Mutations in a nanobody designed against UPF0102 protein B6259_05065

The target was UPF0102 protein B6259_05065 from Oscillospiraceae.

Target sequence: MHRTGAVGEDFAAAYLQRKHCRIEARNYHSRYGEIDVIASNEIHLIFLEVKTRSANAMVSPLAAVTPQKQRRIFKTAQTYLMHFPTQLQPRFDVMGITVGKDGLTVLQYQYLKNAFTADGIS

Starting nanobody, numbered sequentially and not by an antibody scheme: QVQLVESGGGLVQAGGSLRLSCAASGINLDIGFMAWYRQDPGKQRALVARIYIGGITIYDDSVKGRFTISRDNAKNTVHLQMNSLKPEDTAVYYCNARGFGGRSNYWGQGTQVTVSS

The two are predicted to dock like this:
Amino acid sequence: MHRTGAVGEDFAAAYLQRKHCRIEARNYHSRYGEIDVIASNEIHLIFLEVKTRSANAMVSPLAAVTPQKQRRIFKTAQTYLMHFPTQLQPRFDVMGITVGKDGLTVLQYQYLKNAFTADGIS
Amino acid sequence: QVQLVESGGGLVQAGGSLRLSCAASGINLDIGFMAWYRQDPGKQRALVARIYIGGITIYDDSVKGRFTISRDNAKNTVHLQMNSLKPEDTAVYYCNARGFGGRSNYWGQGTQVTVSS
């Protein structure tokens, strides 16, 4: 595991906790892939993909989550929902985190709520 | 007042198909998901399929690949396409709608599906 990835995931979990979400799981795995953070509030069950980039990244956080990756995230979320049924509404979010040259300093972030849906992937 | 009305049930031979529909009326609420449940005699209702806003779907293992849940873009109607029907699919099928955060819970009256061998 890269130190940079762990920094981004820790930052994302702390961000969601500051937004009064409960962290339900981190690095949830299925045979189809994994989801970086799963969190909940009173309305939503949030499946969060975290993308950590260097300061000069030119690609938006959403563009870095390809249709193929979105499909793997959907299948992994379906696996989770079969094991942990909920009345909360699933929401797929993406967080982009820009780190400095040391790979440890968070310079900025962008959080995209409801970044993609199953209806948006053909 | 929210009302769910199922249709499309009936008698069909094994291997056949049926399409169930559930029309929701009186909905001015944000519905989080819609689902189909079925109830065998003497048992509790069991989930068959669920569809959330945004299109994510959940299926019971016994119907995967044979049943498809879908939702109209108008969000007032949900369908269950049932293919390759088996006698063990015989049950009363219920439409269910659930509001965001699980606060509202609506059920239809049920529609009978009977699959003859």

All structures and changes in binding described here were predicted, not measured.

1. G54→A, in CDR2 of the nanobody, was predicted to weaken binding greatly. The backbone of G54 had formed hydrogen bonds with the backbone of target residues A118 and D119, and with alanine no reliable complex was obtained. Such a close approach may leave no room for a methyl group, or may require backbone angles that only glycine adopts easily. The starting design remained the parent.

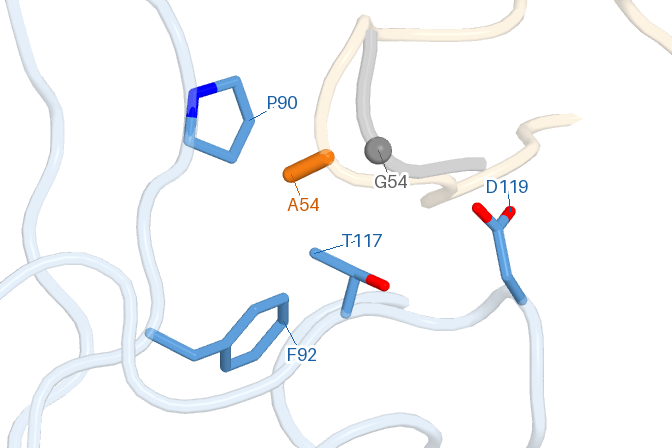
G54→A near target P90, F92, T117 and D119, with the old side chain in gray, the new one in orange and target residues in blue. Throughout, dashed lines are the polar contacts of just the one model drawn; some don't hold up in repeat predictions, and the text doesn't count them.

2. The CDR2 mutation I53→Y was expected to help. I53 had made a backbone hydrogen bond to Q89, on a target strand, whereas Y53 only grazed target Q89 and D119 in this model. These contacts did not explain the gain. The variant became the parent.

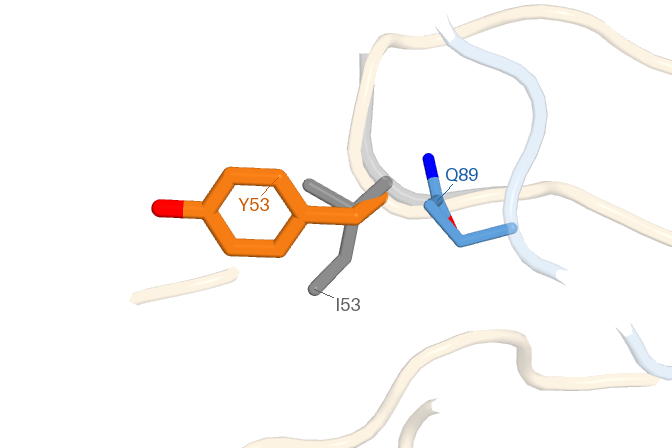
I53→Y beside target Q89.

3. Y59→V, also in CDR2, was predicted to be harmless but no improvement. Both side chains made only marginal contact with target M82, suggesting that the aromatic ring contributed little to the interface. Nanobody R98, in CDR3, stopped packing against target Q87, without an evident net cost. The parent was retained.

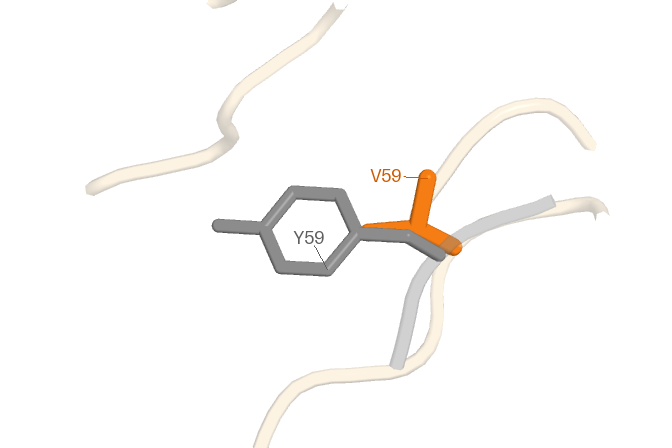
Y59→V, with no target residue near enough to be drawn.

4. Combining F33→Y in CDR1 with Y52→N in CDR2 gave a large predicted loss. F33 had rested against target Q87, while Y52 had packed on target P90 and hydrogen-bonded to the backbone of target T86. The variant could not be placed on the target with confidence. Small, polar asparagine may have failed to cover the proline, but the added hydroxyl at 33 could also have contributed. Both mutations were dropped.

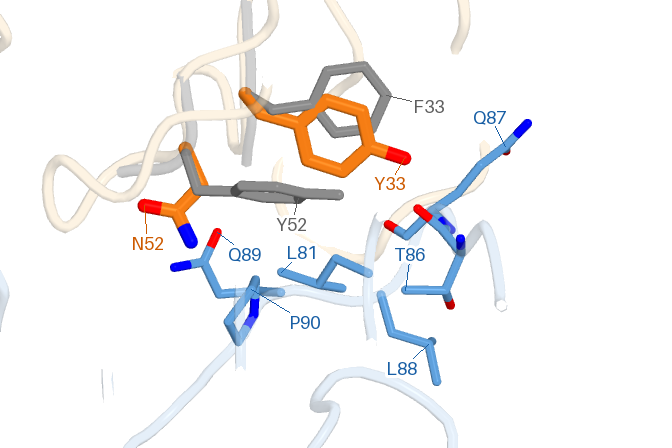
F33→Y and Y52→N, overlaid on the parent's pose, near target L81, T86, Q87 and P90.

5. The variant carrying I58→V in CDR2 scored below the parent. I58 had spanned L81 and M82 on a target helix, but valine, one carbon smaller, reached only L81. Nanobody I56 gained contact with target L81, which apparently did not make up for the reduced hydrophobic coverage. Isoleucine was kept.

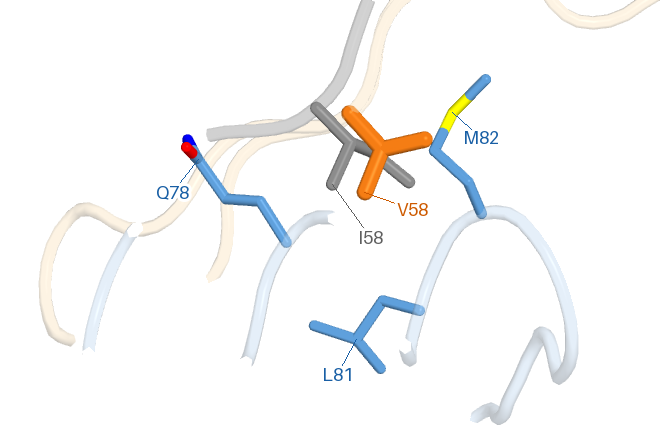
I58→V near target Q78, L81 and M82.

6. Together, the CDR2 mutations Y52→F and I56→L were predicted to strengthen binding greatly. F52 gave up the hydrogen bond to the target T86 backbone, stayed against target P90 and added packing on target L81. Nanobody R50 also lost a hydrogen bond to that backbone. L56 kept the contacts of I56 with target Q78, P90 and F92, and exchanged A77 for F74. A better hydrophobic fit between the target's helix and strand probably outweighed the lost polar bonds, although neither mutation could be credited alone. The double variant became the parent.

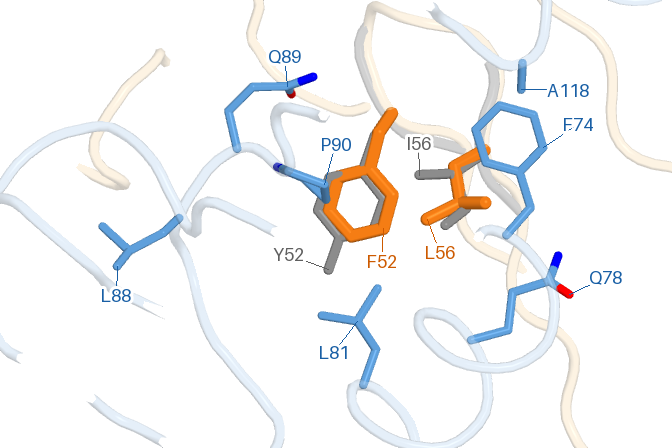
Y52→F and I56→L near target F74, Q78, L81 and P90.

7. Y53→W in CDR2 and F100→W in CDR3 left predicted binding about the same. In this comparison, both Y53 and W53 made the backbone hydrogen bond to target Q89, which needs no particular side chain. W100 lay against target I43 and Q89, as F100 had. The larger rings appeared to fit without finding new partners, and neither was adopted.

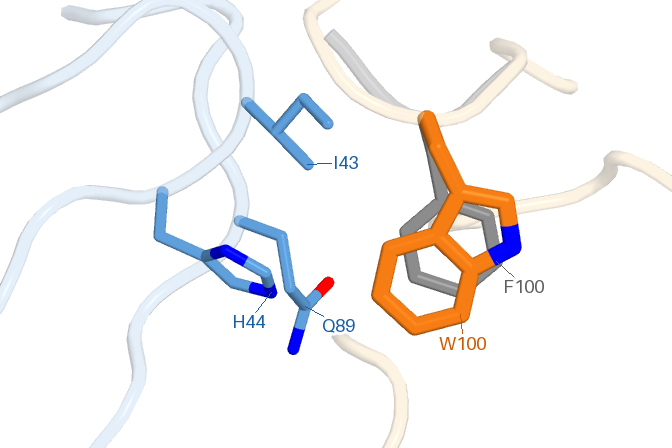
F100→W near target I43, H44 and Q89.

8. The pair L56→I and I58→T was expected to hurt severely. L56 had sat among target F74, Q78, P90 and F92, and I58 against target L81 and M82, but the variant had no dependable binding mode. Isoleucine at 56 had been compatible with a complex in earlier designs, which cast suspicion on placing polar threonine against a hydrophobic patch. The two effects were not separated, and the parent was unchanged.

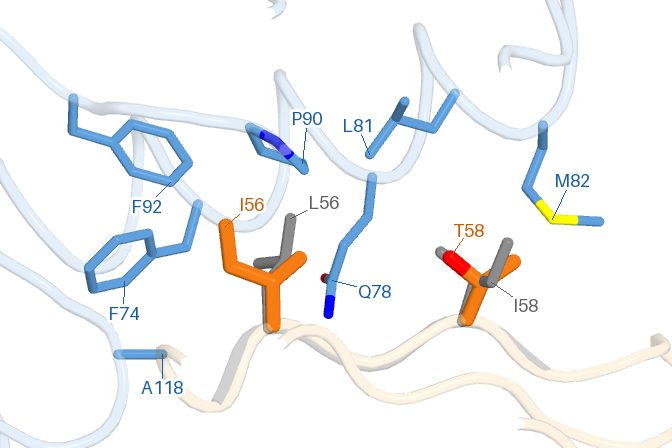
L56→I and I58→T, overlaid on the parent's pose, near target F74, Q78, L81, M82 and F92.

9. G32→R in CDR1 with F100→V produced a predicted loss. Whereas G32 had only brushed target Q89, R32 packed against it and hydrogen-bonded to the backbone of target Q87. V100, however, held no consistent contact in place of the ring's packing on target I43 and Q89. The shorter side chain at 100 was a plausible cause, though the effect of arginine alone remained unknown. Neither mutation was kept.

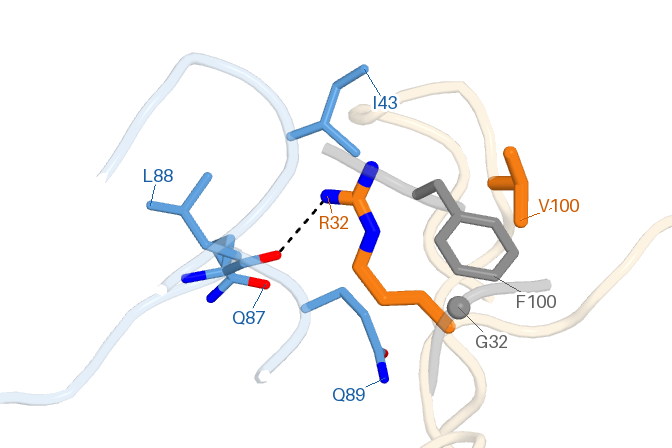
G32→R and F100→V near target I43, Q87 and Q89.

10. On its own, L56→M was predicted to be very harmful. The packing of leucine against target F74, Q78, P90 and F92 gave way to an uncertain complex. Methionine is similarly hydrophobic but longer, unbranched and more flexible, so the pocket seemed to select for shape as well as nonpolar character. Leucine stayed.

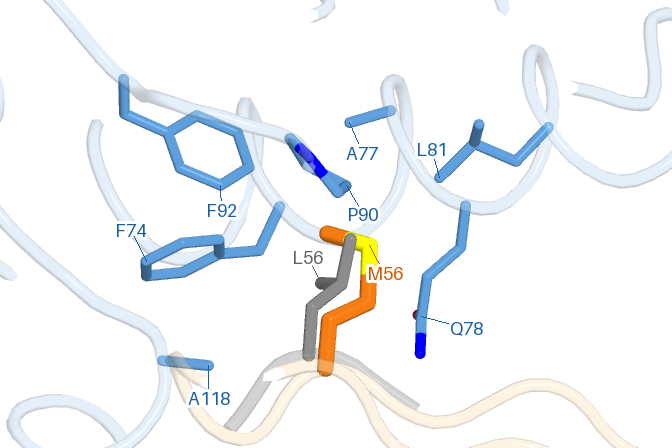
L56→M near target F74, Q78, P90 and F92.

11. A variant with F52→G and G55→L, both in CDR2, scored far below the parent. F52 had covered target L81 and P90, and G55 had lain at the fringe of target A118 and D119. No convincing pose emerged. Removing the ring would strip away hydrophobic packing, while leucine at 55 could crowd the target or distort the loop, and either might have been enough. Both were discarded.

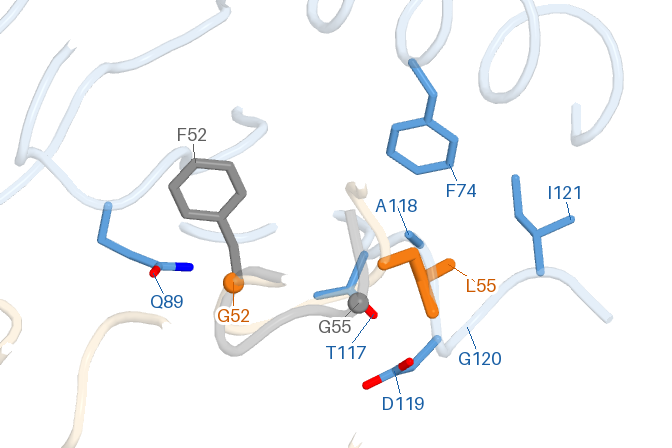
F52→G and G55→L, overlaid on the parent's pose, near target F74, Q89, A118 and D119.

12. L56→R was predicted to weaken binding sharply. The variant lacked a reliable pose, so no new contacts could be assigned. Arginine would bring a long, charged side chain into the largely nonpolar pocket lined by target F74, P90 and F92, probably a mismatch in both shape and polarity. The parent was retained.

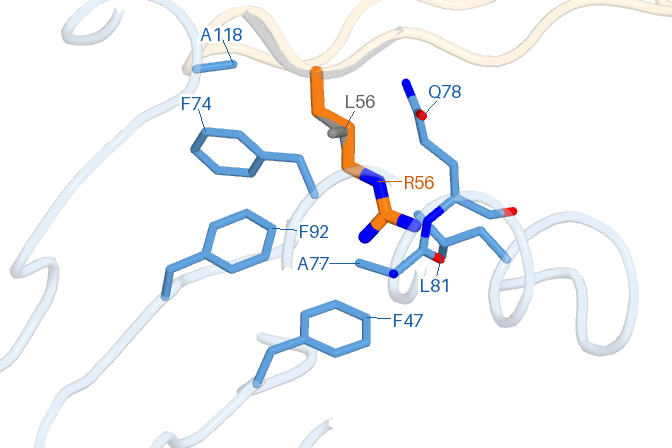
L56→R, overlaid on the parent's pose, near target F74, Q78, L81 and F92.

13. With G54→S, the predicted loss was large. The backbone pairing of G54 with target A118 and D119 could no longer be confirmed, because the complex was poorly defined. Serine is small and can form hydrogen bonds, yet it fared like alanine, suggesting that the difficulty lay in having any side chain here. Glycine was kept.

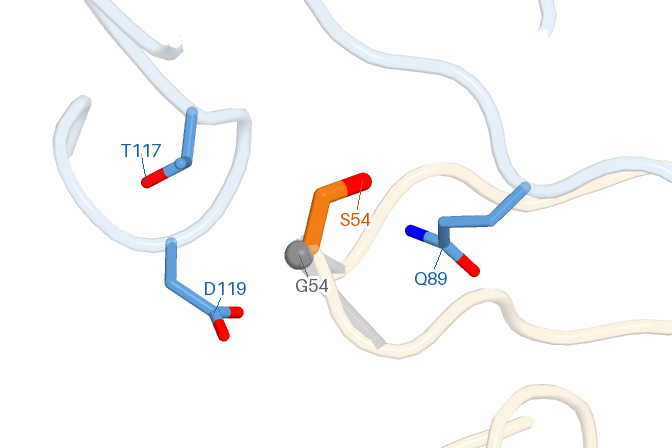
G54→S, overlaid on the parent's pose, near target Q89, T117 and D119.

14. G54→H was expected to hurt badly. Histidine put a bulky ring where the nanobody backbone had met target A118 and D119, and no trustworthy complex was found. Any polar interaction the ring might offer apparently could not offset the loss of glycine's compactness or conformational freedom. The mutation was not adopted.

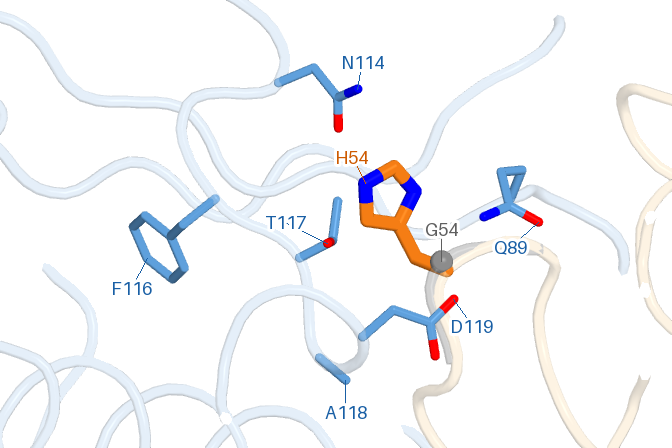
G54→H, overlaid on the parent's pose, near target T117, A118 and D119.

15. F100→Y was predicted to be harmful. Tyrosine packed on the same target residues as phenylalanine, I43 and Q89, so the contacts did not account for the decline. Bulk alone was an unlikely cause, since tryptophan had been tolerated alongside Y53→W. The hydroxyl may instead have been poorly placed near nonpolar target I43. F100 remained.

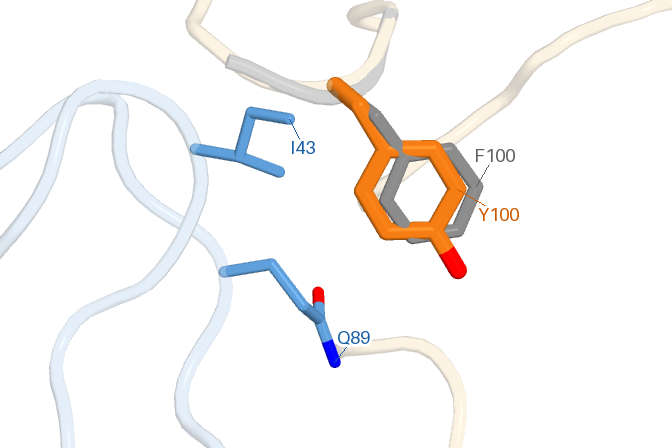
F100→Y beside target I43 and Q89.

16. Y59→R gave a predicted gain. Like tyrosine and valine before it, arginine made only glancing contact with target M82. Elsewhere, nanobody R50 regained its hydrogen bond to the backbone of target T86. The benefit may therefore have been indirect, through a small adjustment of CDR2, since R59 had no new partner of its own. This variant became the parent.

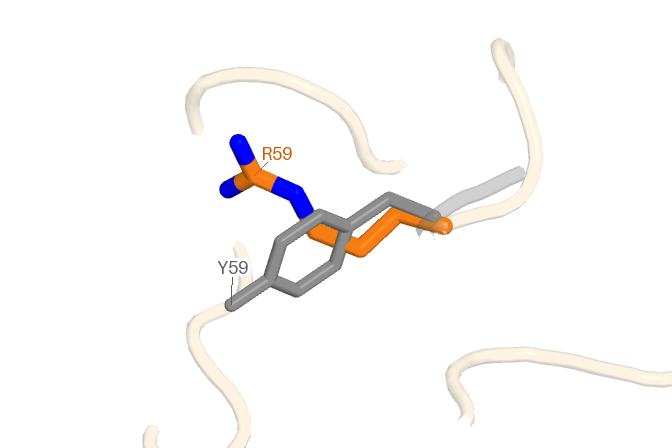
Y59→R, with no target residue within drawing range.

17. Introducing G32→F and L56→W together was predicted to weaken binding drastically. G32 had made little contact with target Q89, whereas L56 had occupied the pocket formed by target F74, Q78, P90 and F92. The variant's placement on the target was uncertain. Tryptophan was probably too large for a pocket that had not accepted methionine, although F32 could not be excluded as a cause. Neither was carried forward.

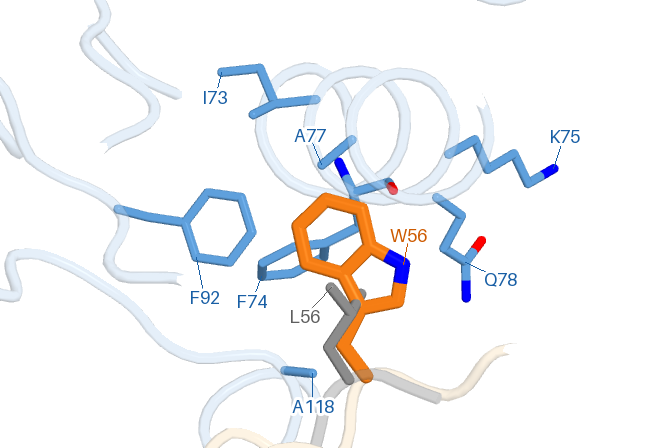
L56→W, overlaid on the parent's pose, near target F74, A77, Q78 and F92.

18. The combination of G54→L and L56→A scored far below the parent. It altered both the backbone contact with target A118 and D119 and the neighboring hydrophobic anchor, and yielded no credible complex. Earlier substitutions suggested that replacing G54 could have sufficed, while alanine at 56 would also have left the pocket mostly empty. The parent was unchanged.

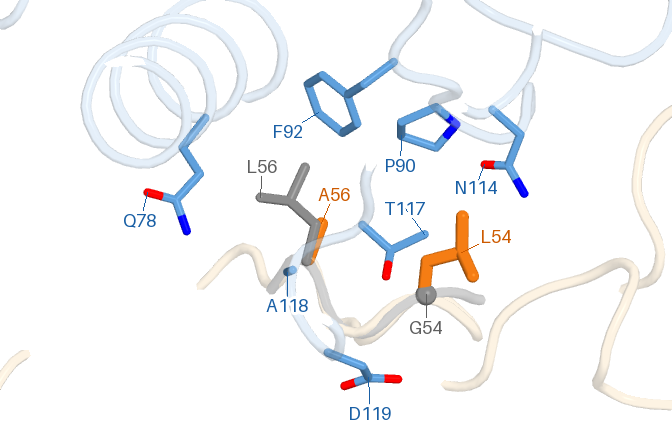
G54→L and L56→A, overlaid on the parent's pose, near target P90, F92, A118 and D119.

19. Y53→E was predicted to be neutral. Glutamate preserved the backbone hydrogen bond to target Q89 despite replacing an aromatic ring with a negative charge. This suggested that the position acted mainly through its backbone, leaving the earlier advantage of tyrosine over isoleucine unexplained. Y53 was retained.

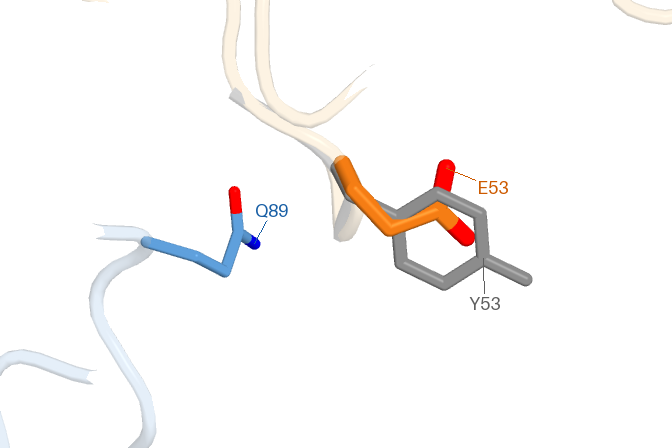
Y53→E beside target Q89.

The best design overall was variant 16, which carried Y52→F, I53→Y, I56→L and Y59→R. It scored far above the starting design, and its interface was modelled with confidence.

Final sequence: QVQLVESGGGLVQAGGSLRLSCAASGINLDIGFMAWYRQDPGKQRALVARIFYGGLTIRDDSVKGRFTISRDNAKNTVHLQMNSLKPEDTAVYYCNARGFGGRSNYWGQGTQVTVSS

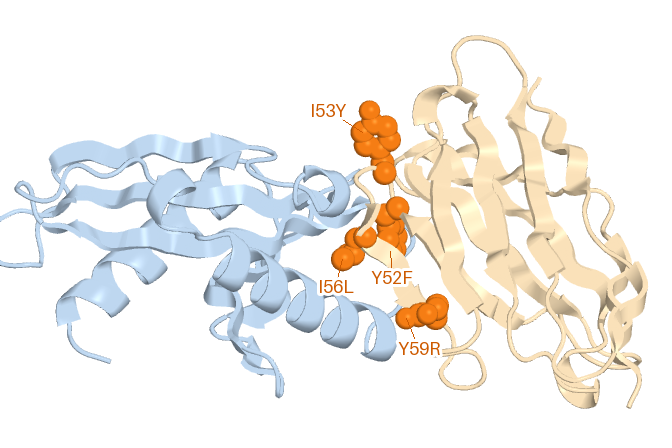
The final complex, with the target in pale blue, the nanobody in pale orange and side chains that differ from the start as orange spheres.

Against this target, the predictions favored an interface carried by CDR2 and built on closely fitting hydrophobic side chains. These were leucine at 56 among target F74, Q78, P90 and F92, phenylalanine at 52 against target L81, Q89 and P90, and isoleucine at 58 against target Q78, L81 and M82. Glycine was needed at 54 for backbone pairing with target A118 and D119. Nanobody residues 53 and 57 added backbone hydrogen bonds to target Q89 and Q78, respectively, and position 53 accepted varied side chains. Arginine was preferred at 59, possibly because it supported the bond from nanobody R50 to target T86. Outside CDR2, phenylalanine at 100 suited target I43 and Q89, while nanobody F33, R98 and G102 engaged target Q87.

The predictions argued against any side chain at 54, long or charged residues at 56, shortening at 58 and tyrosine at 100. Small residues at 52 and 100, threonine at 58, and tryptophan or alanine at 56 also looked unfavorable, but were tested only alongside other mutations.